# A nanobody against cold shock protein CapB

The starting design is a nanobody with three binding loops, CDR1, CDR2 and CDR3, and it settles into no dependable pose on its target, the bacterial cold shock protein CapB. Every statement about binding here comes from a prediction, and the structures are likewise computed, not measured.

Target sequence: MDERETGVVKWFNDKKGYGFISRESGKDIFVHYSAIASEGFRSLKEGDRVEFSVKSDDKGQAAADVRKL

Starting nanobody: QVQLVESGGGLVQAGGSLRLSCAASGSDFKLLAMGWYRQAPGKQREVVATSGYQGDPKYADSVKGRFTISRDNDKNTVDLQMNNLKPEDTADYYCRAREVLLSAKDDAYWGQGTQVTVSS

Predicted structure:
Amino acid sequence: MDERETGVVKWFNDKKGYGFISRESGKDIFVHYSAIASEGFRSLKEGDRVEFSVKSDDKGQAAADVRKL
Amino acid sequence: QVQLVESGGGLVQAGGSLRLSCAASGSDFKLLAMGWYRQAPGKQREVVATSGYQGDPKYADSVKGRFTISRDNDKNTVDLQMNNLKPEDTADYYCRAREVLLSAKDDAYWGQGTQVTVSS
């Protein structure tokens, strides 16, 4: 099972389809709309509490399987 | 389209220093993973230093302790401070950018390069 973090959406740009999630520790993490669990329109807004996994590669970290709480 | 322009190359004596700079445009710079690569004559291009979009610099073993990569999200630049230069650092140096869009194709963008020559 992938470890899950919780965080708060810092901002999300609906037109560009990406934003950032503030974490309890660590740097803000990038989220693309395609990483939002598909239960409807894939969007987030400032202040949403979310649960997510962290994917890492040579470009940096990104949120995956993002679910609103 | 990301456009990258390198500057700061030149001729320097062994033991000297140079600072390379790469200015990026055409994309949101804070979402670019940046890197410096080099290619000596007759050799394949190799990684020198990289910075993920969050910072987190990484270095080739051959330059650790001598080179420092830094990024400036306000100026949209990534710099390479090269200290204690050696003749084997002679190469064309290239800036590379990759967009951090996990669901999109990852195309690498390259600058045209800047020549560094270190004389003994």

Residues are numbered sequentially along each chain, not by an antibody scheme. All substitutions are in the nanobody, and each mutant is compared with the parent sequence, the best design up to that point.

## Across the three loops

What does D106Y do in CDR3, where the aspartate has no assignable contacts? Predicted binding is essentially unchanged. The pose stays uncertain, and the substitution is not kept.

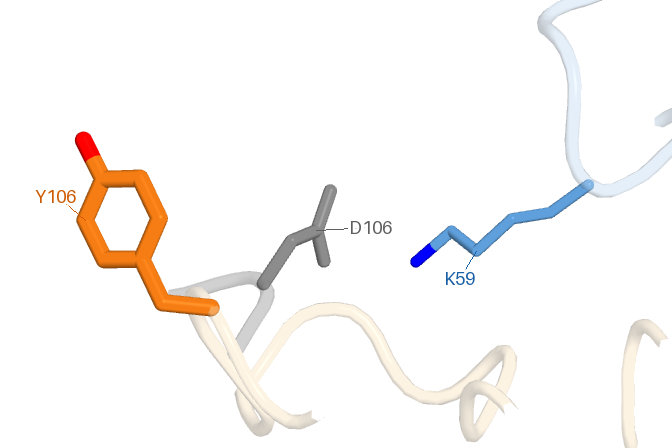
D106Y near target K59, with the old side chain gray, the new one orange and target residues blue. Here and below, any dashes link polar atoms that lie close in one sampled model; the description keeps to bonds found in a majority of the models.

What about Q54R, at a CDR2 glutamine with no known partner? This mutant is predicted to weaken binding. With no reliable pose, contacts cannot say why.

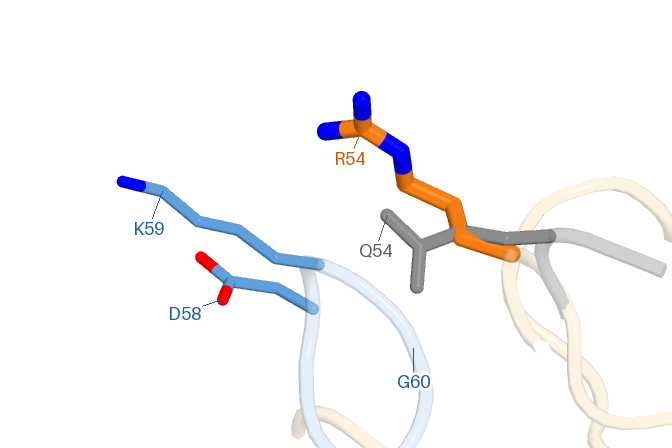
Q54R near target D58, K59 and G60, with the old binder laid onto the new pose.

How does R98I+V100L fare, replacing two CDR3 residues whose contacts are also unknown? The pair is predicted to weaken binding. It removes a charge and adds hydrophobic surface, but the placement remains unresolved.

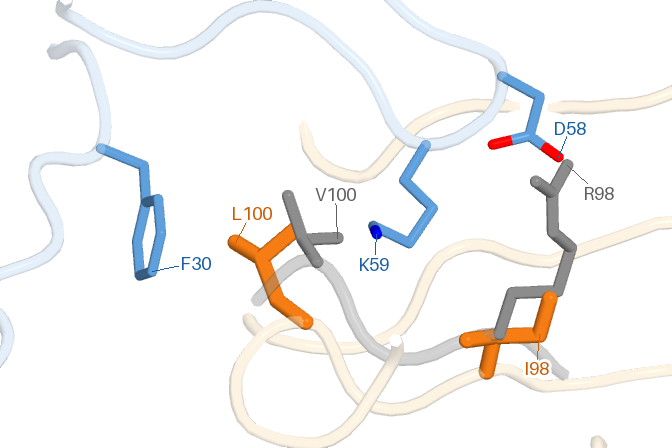
R98I+V100L near target F30, D58 and K59.

And A33Y+R98D, which enlarges an equally unplaced CDR1 alanine and reverses the charge at 98? Again the prediction is weaker binding, with no trustworthy pose. Both mutants lacking R98 do worse, though neither isolates it.

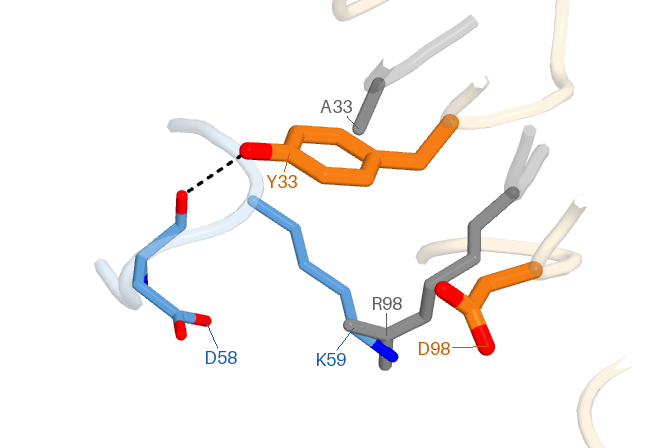
A33Y+R98D near target D58 and K59.

Does it matter if a CDR1 leucine with no defined contacts becomes its isomer, L31I? The substitution is predicted to strengthen binding, and it enters the parent sequence. A credible pose appears, with I31 against target Y18, F20 and F30. Isoleucine branches closer to the backbone than leucine, a shape that may fit this aromatic patch better.

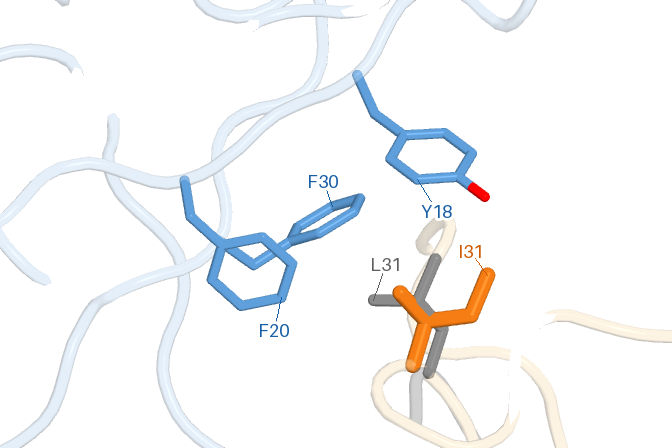
L31I beside target Y18, F20 and F30.

## Around the target's K59 loop and aromatic face

What follows from G52N in CDR2, where the glycine only grazes target K59? Predicted binding strengthens greatly, and N52 is carried forward. It rests against target K59 and G60, while nanobody D56 gains a salt bridge to target K27. Replacing a flexible glycine may steady the whole loop.

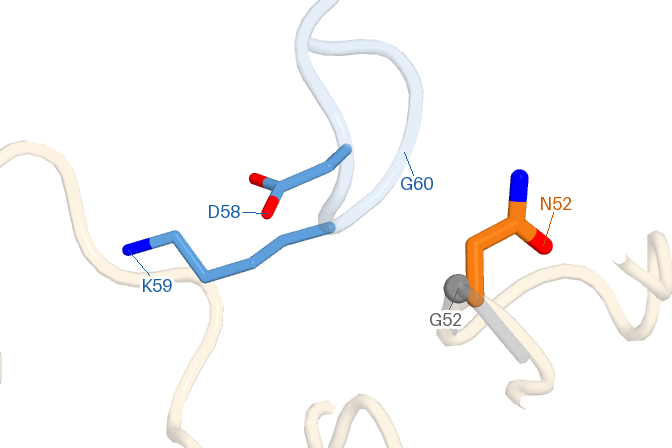
G52N beside target D58, K59 and G60.

Now consider G55H+V100H: what happens when histidines replace G55, which brushes target K27, and V100, which lies against target F30 and K59? Together they are predicted to weaken binding sharply. H55 still only brushes K27, H100 leaves F30 and scarcely reaches K59, and nanobody E99 loses its backbone hydrogen bond to K59. Disturbed CDR3 packing is a plausible cause, although H55 may contribute.

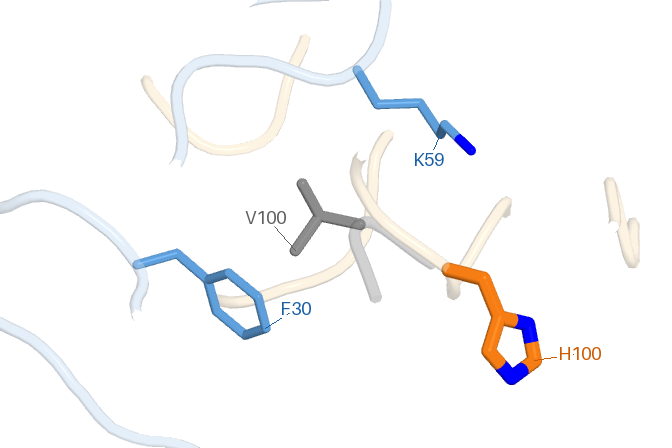
V100H beside target F30 and K59.

What does K30S do to the CDR1 lysine that leans on target W11? It leaves predicted binding about level, so the lysine stays. The serine contacts target F20 instead, suggesting that a long, charged side chain is dispensable here.

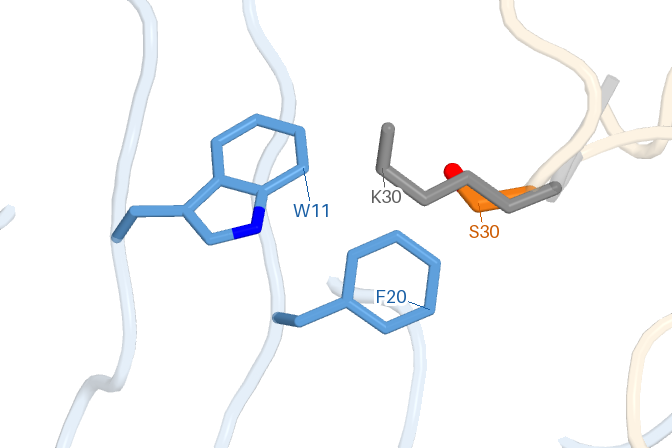
K30S beside target W11 and F20.

What if N52, lying against target K59 and G60, is shortened by N52S? The prediction hardly moves, and the parent sequence keeps N52. Serine makes only glancing contact with target D58, K59 and G60, while nanobody Q54 gains packing on target K27. The earlier gain may therefore owe more to replacing glycine than to asparagine's particular contacts.

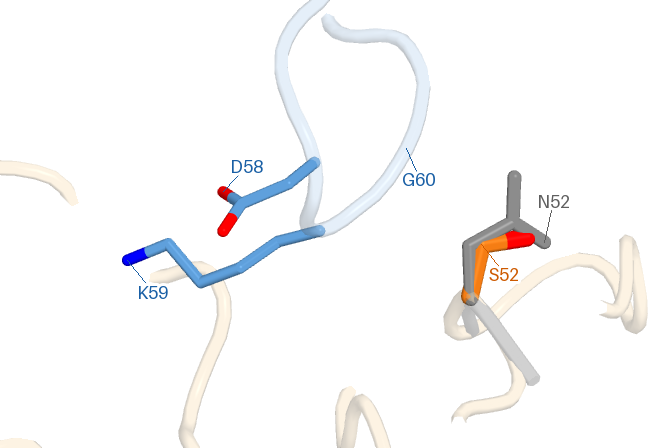
N52S beside target D58, K59 and G60.

How does the aromatic face take K30M+I31F, replacing the lysine on target W11 and the isoleucine on target Y18, F20 and F30? This mutant is predicted to weaken binding. Yet M30 contacts F20, F31 reaches all four aromatics, and nanobody D28 forms a salt bridge with target K16. These contacts do not explain the loss. Since position 30 tolerated serine, the bulkier F31 is a suspect, but it is not tested alone.

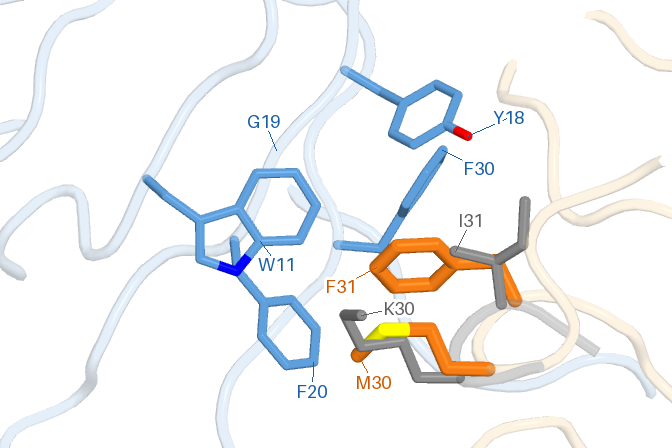
K30M+I31F beside target W11, Y18, F20 and F30.

In CDR3, L101 touches target Y18 and F30, and L102 touches target H32, so what comes of L101F+L102P? The pair is predicted to strengthen binding, and both join the parent sequence. The same packing partners remain, and F101 adds a backbone hydrogen bond to target K59. Phenylalanine may suit its aromatic neighbours and proline may stiffen the loop, but their shares cannot be separated.

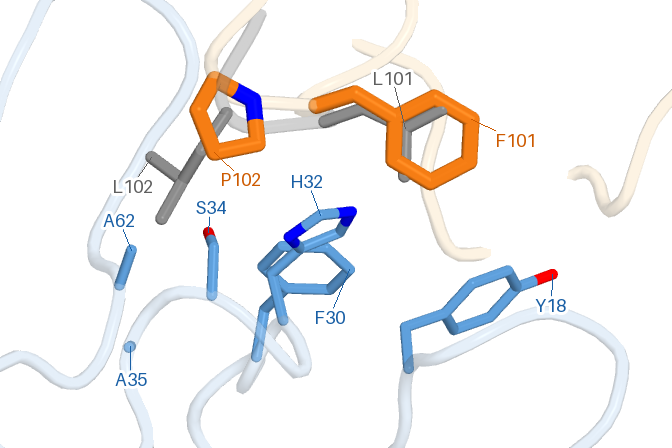
L101F+L102P beside target Y18, F30 and H32.

## CDR1 and CDR2 at the aromatic patch

Nanobody Y53 packs against target F20, F30, G60 and Q61, hydrogen bonds to the backbones of F30 and Q61, and pairs its own backbone with that of K59. What happens with I31V+Y53H, which also trims the isoleucine on target Y18, F20 and F30? A large weakening of binding is predicted. V31 keeps all three partners, but H53 loses both phenylalanines. Nanobody Q54 and F101 lose hydrogen bonds to target D28 and K59, respectively, and nanobody R98 lies near the like-charged K59. The contacts point toward position 53, without clearing the valine.

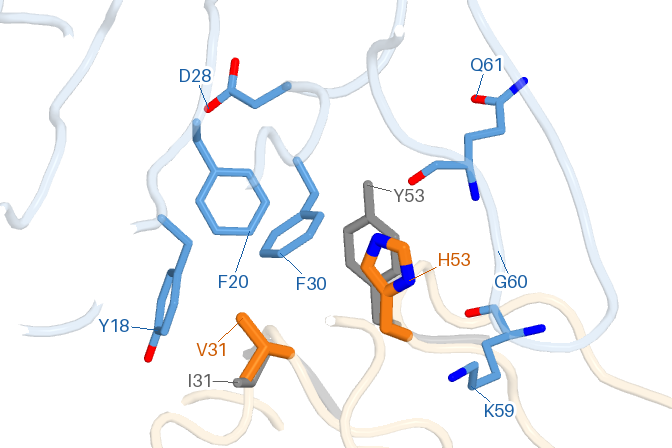
I31V+Y53H beside target Y18, F20, F30, K59, G60 and Q61.

What does I31N do, putting an amide where isoleucine meets those three target aromatics? It is predicted to weaken binding severely. N31 hardly reaches Y18 and F20 and loses F30. Again nanobody F101 gives up its bond to target K59, and R98 sits near that lysine. A polar group is probably a poor cover for this hydrophobic surface.

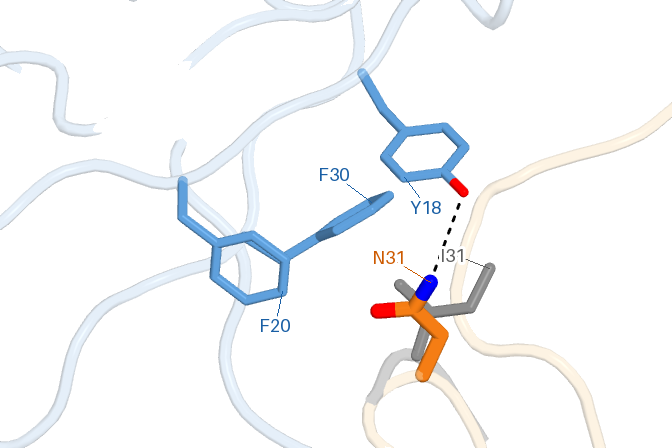
I31N beside target Y18, F20 and F30.

## CDR3 beside target F30

Nanobody G55 skims target K27, and V100 now packs only on target F30, so how does G55D+V100L compare? Binding is predicted to weaken. D55 makes no salt bridge with K27, while L100 contacts F30 and K59 and gains a backbone hydrogen bond to the latter. However, nanobody F101 loses its own K59 bond and its contact with target Y18, P102 leaves target H32, and R98 nears K59's positive charge. The longer leucine may displace its neighbours, though D55 could share the blame.

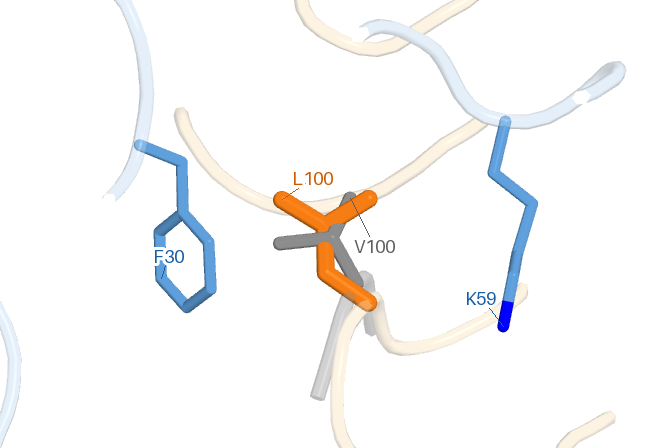
V100L beside target F30 and K59.

What if that valine on target F30 is changed alone, by V100E? The mutant is predicted to weaken binding greatly. E100 still contacts F30, but its carboxylate lies close to target D57. Repulsion, along with the cost of shielding a charge from water, probably accounts for the loss.

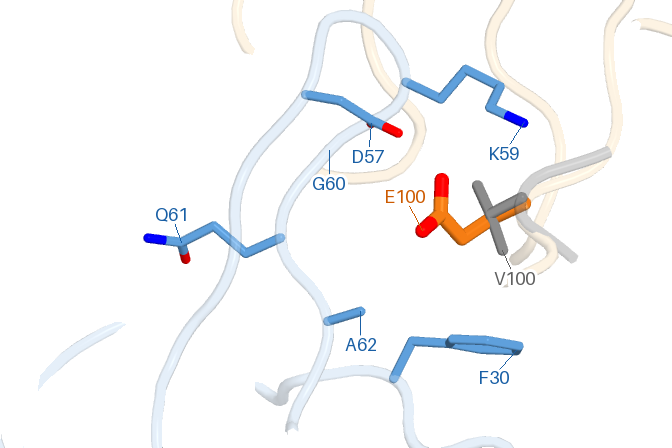
V100E beside target F30, D57 and K59.

## CDR2 beside target Q61

What does Y53K do to the tyrosine that spans target F20, F30 and K59 through Q61? Predicted binding falls steeply. The complex no longer has a credible pose, presumably because a flexible, charged chain cannot stand in for the ring.

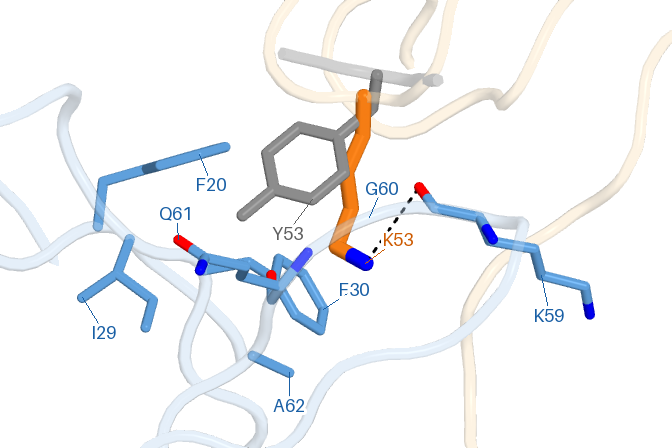
Y53K near target F20, F30, K59, G60 and Q61.

Nanobody Q54 makes a backbone hydrogen bond to target K27, bonds to the backbones of target D28 and Q61, and also packs and bonds with Q61 itself. What is the effect of Q54Y? It is predicted to weaken binding substantially. Y54 packs against K27 and Q61 but retains only the bond to D28, and nanobody F101 loses its bond to target K59. Ring packing apparently cannot replace the amide's hydrogen bonds.

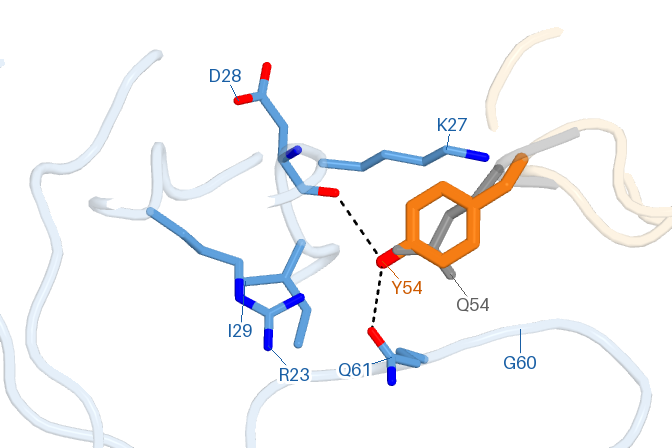
Q54Y beside target K27, D28 and Q61.

How about Y53S, which keeps a hydroxyl but removes the ring lying on target F20, F30, G60 and Q61? Much weaker binding is predicted. S53 only hydrogen bonds to the backbone of target K59. Nanobody Q54 loses its bond to target D28, D56 loses its salt bridge to target K27, and nanobody K30 and R98 lie near target K10 and K59, respectively. The ring seems to position CDR2 as well as cover the aromatics.

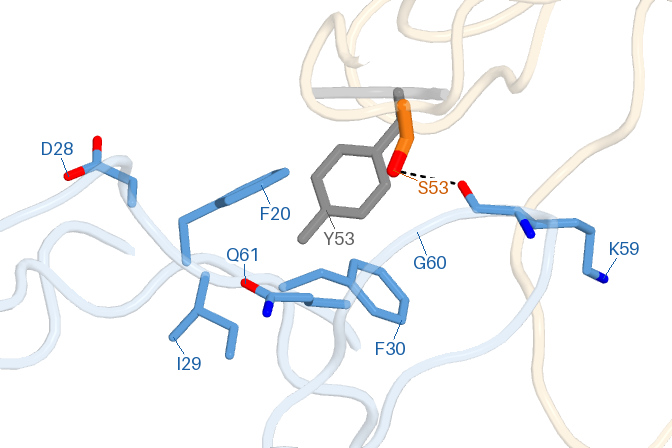
Y53S beside target F20, F30, K59, G60 and Q61.

What does Q54R do in this parent sequence, where the glutamine bonds to target K27, D28 and Q61? It is predicted to weaken binding, by a wide margin. R54 keeps the K27 and D28 bonds and packs on K27 and Q61, but it loses the hydrogen bonds to Q61 and approaches the positive target R23. Tyrosine lost those Q61 bonds too, suggesting they matter, and repulsion probably adds to the cost.

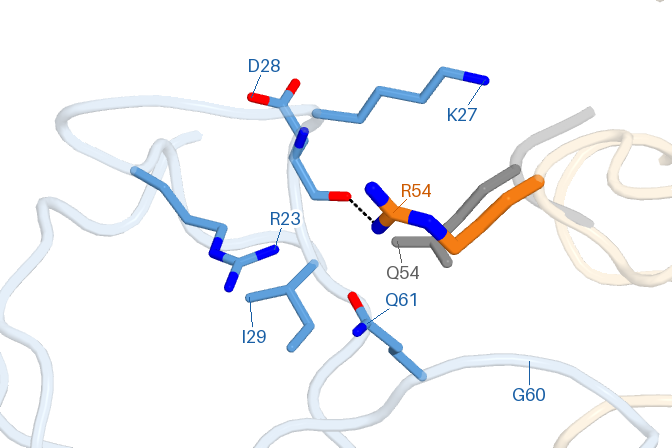
Q54R beside target R23, K27, D28 and Q61.

## What CapB asks of a binder

The best design carries L31I+G52N+L101F+L102P. It has a confidently modelled interface and is predicted to bind far more strongly than the start.

Final nanobody: QVQLVESGGGLVQAGGSLRLSCAASGSDFKILAMGWYRQAPGKQREVVATSNYQGDPKYADSVKGRFTISRDNDKNTVDLQMNNLKPEDTADYYCRAREVFPSAKDDAYWGQGTQVTVSS

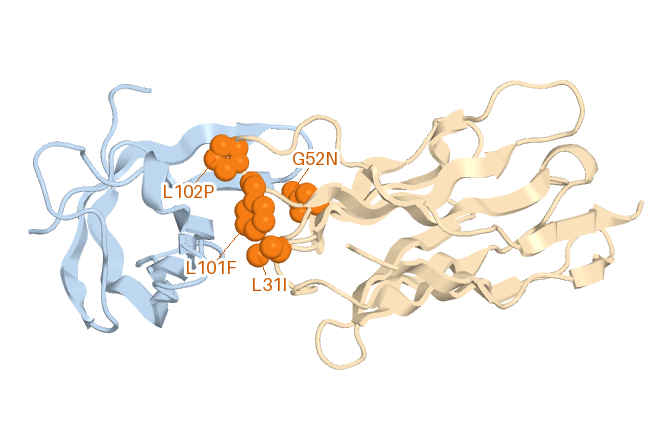
The final complex, with CapB pale blue, the nanobody pale orange and side chains that differ from the start as orange spheres.

The predictions favor hydrophobic, well-fitted cover for the target's Y18, F20 and F30: isoleucine at nanobody position 31, tyrosine at 53 and a compact valine at 100. The F101 and P102 pair extends that cover to target H32.

Around this core, they favor a small polar residue over glycine at 52, and glutamine at 54 to bond with target K27, D28 and Q61. In the final model, nanobody D56 and R98 form salt bridges with target K27 and D58, while the backbones of Y53, E99 and F101 hold target K59. Nanobody position 30, finally resting on target F20, appears more forgiving.

The predictions argue against a polar residue at 31, loss of the tyrosine at 53, a negative charge at 100 near target D57, and a bulky or positive side chain at 54.